Interviewer: How does a small protein hold on to a surface where lysines and arginines are mixed with tyrosines and aliphatic side chains? That is the problem at this mostly helical site on a glycosyltransferase from Megamimivirinae.

The target sequence, possibly one domain of the protein: MIFVLLYNNKMTQNTTHKIAVVMKTHIWNNDIELFSKKINNESFSNGIKFFILLHDESGNLINQIDNSLKNIVLTFTEKDIQNLYPTGFYSMWLSNHWILMWFFQKYGDKYDYIWSVEYDVRISGESNLLWNCDDNSDFLFVRGNYINPKNKYNNHYVGNNLDENNKYHGYLQLARYSKKSLEYLNECYNNGNNGQDELITFSLLNKSGLSMSKNFLQKLVRGTWTWQEIYSASNRKIYNYLQKKNILAIFHPIK

The starting minibinder: GFKDLEDFLDEFFRRFGDIEEFSEEDIEDLFELLRELIQSDLFSDPEEQNLFVRAIIHTALRGMQ

Predicted complex (target, then binder):
Amino acid sequence: MIFVLLYNNKMTQNTTHKIAVVMKTHIWNNDIELFSKKINNESFSNGIKFFILLHDESGNLINQIDNSLKNIVLTFTEKDIQNLYPTGFYSMWLSNHWILMWFFQKYGDKYDYIWSVEYDVRISGESNLLWNCDDNSDFLFVRGNYINPKNKYNNHYVGNNLDENNKYHGYLQLARYSKKSLEYLNECYNNGNNGQDELITFSLLNKSGLSMSKNFLQKLVRGTWTWQEIYSASNRKIYNYLQKKNILAIFHPIK
Amino acid sequence: GFKDLEDFLDEFFRRFGDIEEFSEEDIEDLFELLRELIQSDLFSDPEEQNLFVRAIIHTALRGMQ
């Protein structure tokens, strides 16, 4: 009992690590707003910086956001992302990983770790227990594995300088990056590496020799972690239960 | 049977919430609990029930993925 209390106090009082949490979104609604307010309140009380990276081509989407959140909103356009690196890129759908790099180039030097979160991820319980986790890996992710080079279904890679024998693919809906990992990725993209976001990010980090781990996040998943929207309603039922009980868990998708 | 989904989720998490490595007996117990859920007739839409059952199985066996 005392050891567990002292351990939890050390984790909640580790203020030497500067952590940012960035949520990427191209839409806004009441559910996203309620989730954002939860994370903002929890992060503020724990010295964690929460930002909303809003894709707002017209400049009008920000007007839907409650005034209490506007000070943490950072807007960007497709043009901001397309021109971030020398090679240019495909589309916003395939260049999602560069939204994080856009944030990193502007603000990233301040932070030891940056969490990237999609707008349809949900987190039950106390999110600071997630952000302040006791895992020092350079890259935390939920799911990923090596790609069999002969499996053309999994071969969404388009890369100029990536080793074809070391392809790795995974999901980026929720992930944590150390500053070192983001510096490495920044260097790689400046040197002309390019590709589909989930493939290129994982393959480069795997090649880097930096530490990668899915063990922590995988254990927190509840419901069905998938791209398929049909699971959203089932995931929400489990989320509502665990949130009521204040139990830490992660979910995707909940729309 | 179960009165509602909260009663089911209370029992599910009480029995299986802390299990990371399911034994054959644990799997048999899980399927018995799921059979009881189905017999409780808590869903009007069979597709909704199927998706929820899959979500519970994925939750239980999360460490085996």

Designer: It has to cover the greasy groups while accommodating the charges. Every structure and outcome here is computed, and none is measured. The binder's first helix lies against target K237, Y241 and L242, while its third helix meets target I230, Y231 and I238 and reaches a neighbouring loop.

Interviewer: What does E48R do, in the binder's third helix?

Designer: It ranks far worse than the start. Binder E48 forms a salt bridge with target K237, whereas the arginine variant cannot be placed reliably on the target. Turning an attraction into a repulsion is the likely cause.

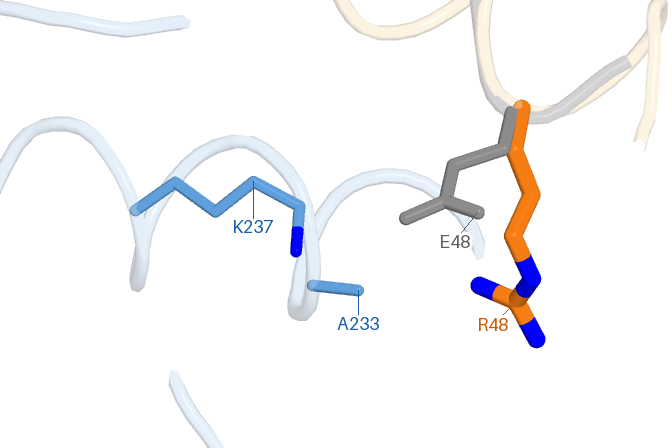
E48R near target A233 and K237, with the old side chain gray, the new one orange and target residues blue. The close-ups each come from a single predicted structure, whose polar contacts are dashed; the description keeps to bonds found in a majority of the models.

Interviewer: And L51M, a turn further along?

Designer: Predicted affinity is about unchanged. Methionine rests against target I230 and Y231 just as leucine does, suggesting that a flexible hydrophobic chain serves as well as a branched one.

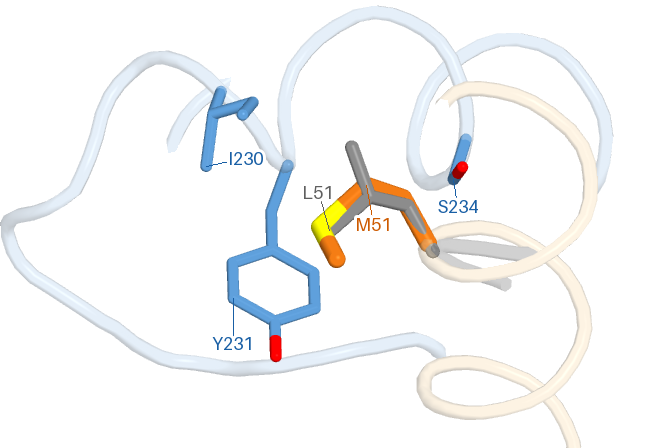
L51M with target I230, Y231 and S234.

Interviewer: What about F52Y, next door?

Designer: It ranks about level, so the start remains the current lead. The backbone hydrogen bond to target S234 and the contact with K237 persist. Tyrosine adds packing against S234, without evident benefit.

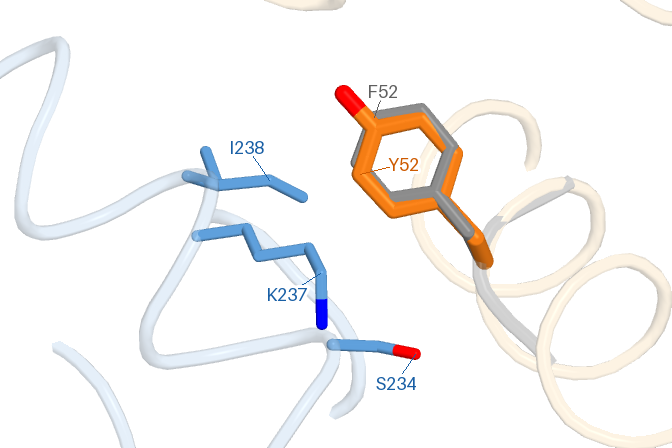
F52Y beside target S234, K237 and I238.

Interviewer: How does T59S fare, late in that helix?

Designer: It ranks better and becomes the current lead. Both side chains touch target R222, but the hydrogen bond moves from the backbone of target G223 to that of R222. Binder F13 and G17 also pick up contacts with R222, and binder R62 settles against target K219. Removing threonine's methyl group may let the binder sit more snugly against this loop.

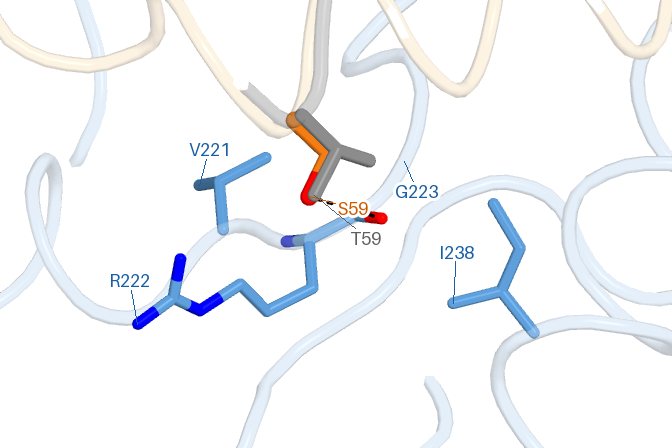
T59S among target V221, R222, G223 and I238.

Interviewer: With that serine in place, what comes of L51Y?

Designer: There is no clear predicted change, and leucine stays. The ring covers the same target residues, I230 and Y231. Binder A55 now touches target G223, and the hydrogen bond from binder S59 shifts to the G223 backbone. Position 51 seems to tolerate quite different shapes.

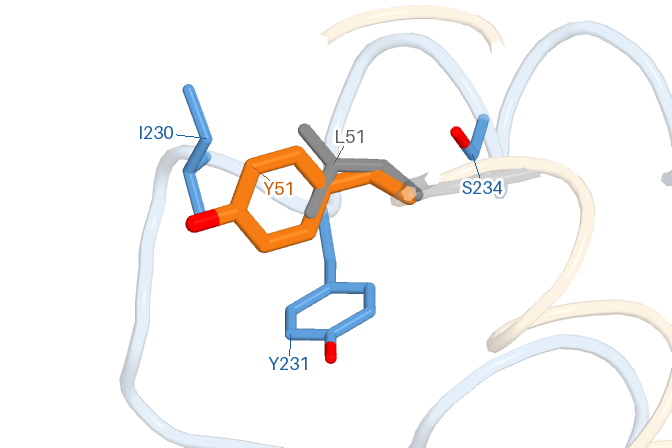
L51Y with target I230, Y231 and S234.

Interviewer: What happens with Q65R, at the binder's C-terminus?

Designer: Predicted affinity is lower than the current lead's. Glutamine lies against target R143 and hydrogen bonds to it. Arginine replaces those contacts with a nearby positive charge, which probably repels R143.

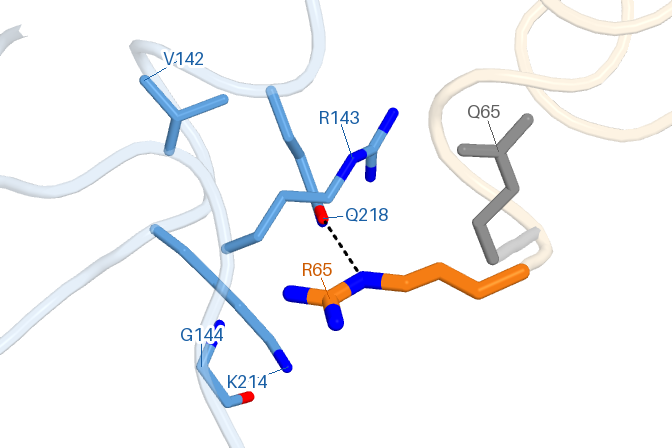
Q65R near target R143, K214 and Q218.

Interviewer: And Q65W?

Designer: That also ranks worse. Tryptophan keeps contact with target R143 but makes no hydrogen bond. Since both replacements lose that bond, it may matter here beyond simply avoiding a like charge.

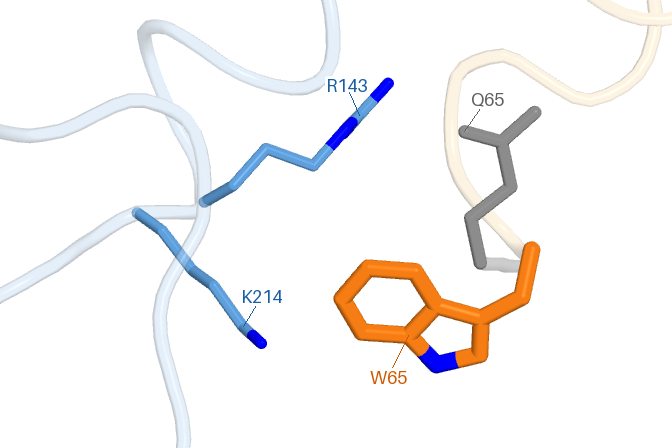
Q65W with target R143 and K214.

Interviewer: In the first helix, what does F13Y do?

Designer: It brings a large predicted loss. Phenylalanine nestles among target R222, I238, Y241 and L242. With tyrosine the I238 contact disappears, as does the backbone hydrogen bond from binder G17 to R222. I infer that this largely hydrophobic pocket has little room for a hydroxyl, which is also costly to bury without a partner.

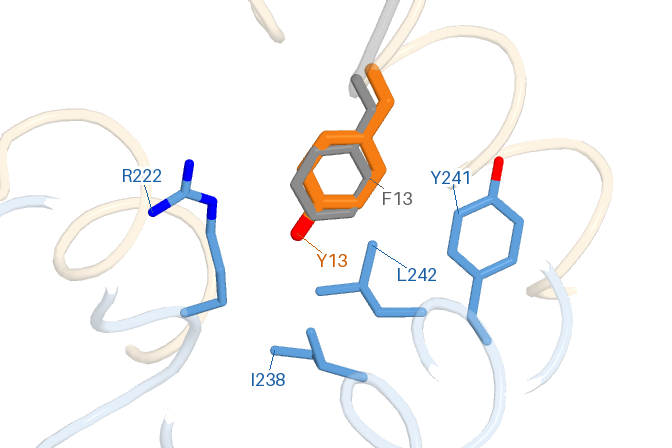
F13Y among target R222, I238, Y241 and L242.

Interviewer: And L9W, one turn earlier?

Designer: It ranks far below the current lead. Leucine leans on target Y241, and with tryptophan no dependable binding arrangement emerges. The indole may be too bulky, though there are no reliable new contacts to confirm that.

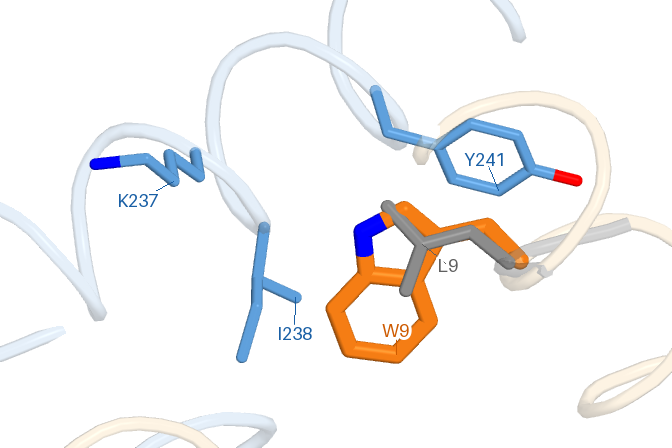
L9W laid onto the earlier design's pose, with target K237, I238 and Y241.

Interviewer: Back in the third helix, what about R54Q?

Designer: Predicted affinity is higher, so the edit joins T59S in the current lead. Arginine both touches target Y231 and hydrogen bonds to it, while glutamine keeps only the packing in this trial. The contacts do not explain the gain. One possibility is that shedding a positive charge helps against such a basic site.

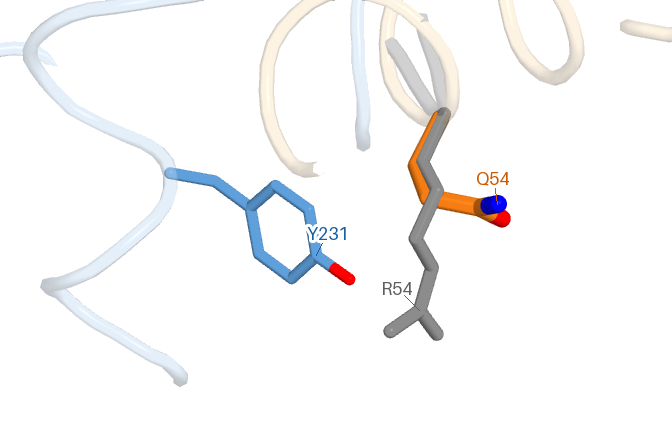
R54Q beside target Y231.

Interviewer: How does L9I compare?

Designer: It ranks far worse. Isoleucine still reaches target Y241, but the salt bridge between binder D10 and target K245 is gone. Isoleucine has leucine's size and branches closer to the backbone, so it may alter how the helix seats.

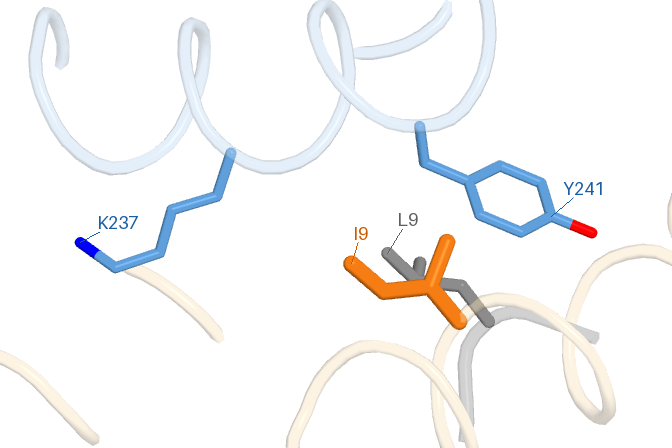
L9I with target K237 and Y241.

Interviewer: What does G63F do, in the binder's tail?

Designer: It gives a predicted gain and is carried into the current lead. Glycine only grazes target Q218, whereas phenylalanine lies against both Q218 and K219. Binder E20 gives up its packing and salt bridge with K219, and binder Q65 its hydrogen bond to target R143. Covering the carbon stretches of two polar side chains apparently outweighs those losses, and replacing glycine may also steady the tail.

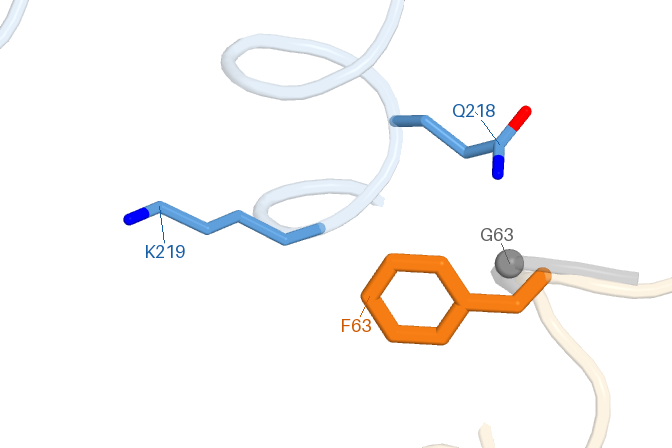
G63F beside target Q218 and K219.

Interviewer: And E28R, in the second helix?

Designer: The ranking hardly moves, and the edit is left out. Neither side chain keeps a consistent contact with the target, which probably explains why the charge reversal is tolerated. Binder H58 gains a hydrogen bond to target T224, to no apparent advantage.

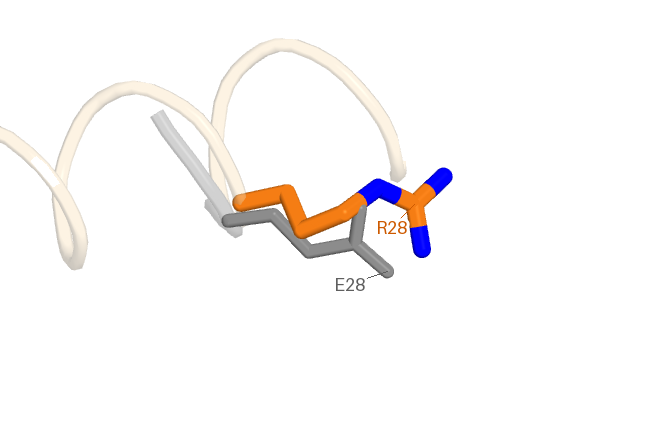
E28R, with no target residue close enough to be drawn.

Interviewer: What about S44D, in the loop before the third helix?

Designer: Predicted affinity stays much the same, as does the current lead. Neither serine nor aspartate engages the target steadily, so extra negative charge seems to offer little at this spot.

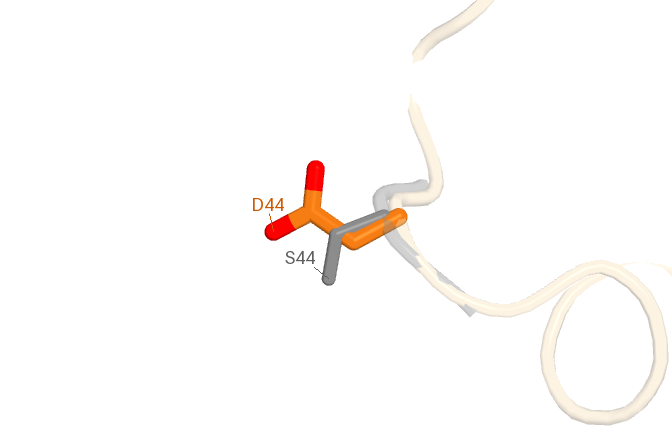
S44D, with no target residue near enough to show.

Interviewer: What is the result of L9A?

Designer: Predicted affinity is far lower. Alanine still touches target Y241, but binder F13 loses target I238, and binder F52 loses its packing and backbone hydrogen bond with target S234. New hydrogen bonds from binder H58, F63 and Q65 to target T224, Q218 and R143, respectively, do not compensate. Leucine's bulk may support the fit of both contacting helices.

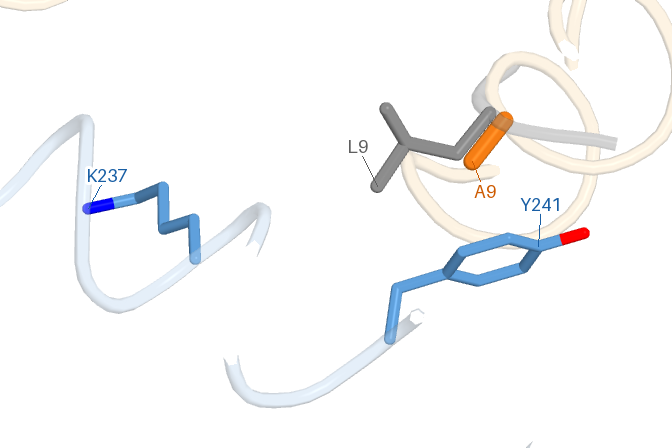
L9A with target K237 and Y241.

Interviewer: Which design ranks best overall?

Designer: The one carrying R54Q/T59S/G63F. It ranks far better than the start and has a confidently predicted interface, in which binder Q54 does hydrogen bond to target Y231.

Its sequence: GFKDLEDFLDEFFRRFGDIEEFSEEDIEDLFELLRELIQSDLFSDPEEQNLFVQAIIHSALRFMQ

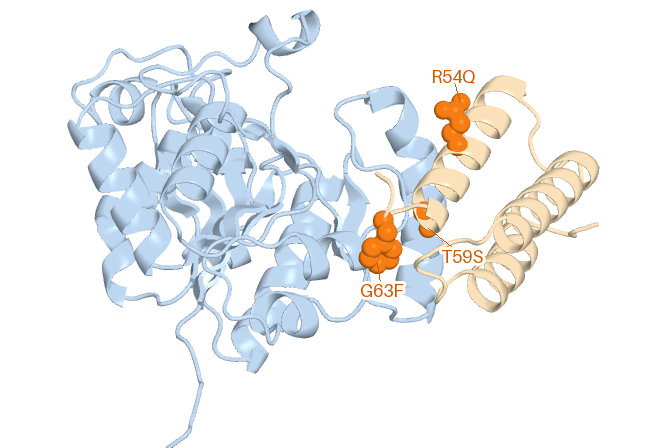
The whole final complex, with the target pale blue, the binder pale orange and the R54Q/T59S/G63F side chains as orange spheres.

Interviewer: So what does this target want from a binder?

Designer: The predictions favor a closely fitted hydrophobic centre, with binder L9 against target Y241 and binder F13 among target R222, I238, Y241 and L242. Around it, binder E6, D10 and E48 pair with target K244, K245 and K237, although only E48 is probed directly. They also favor a small hydroxyl side chain at binder position 59, neutral glutamine at 54, and an aromatic ring at 63 to cover target Q218 and K219. Glutamine is the preferred residue of those tried at 65, while 51 accepts leucine, methionine or tyrosine, and 52 takes phenylalanine or tyrosine.

They argue against enlarging, shrinking or rebranching binder L9, adding a hydroxyl to binder F13, or placing positive charge opposite target K237 or R143. Charge edits away from the interface, at binder positions 28 and 44, make little predicted difference.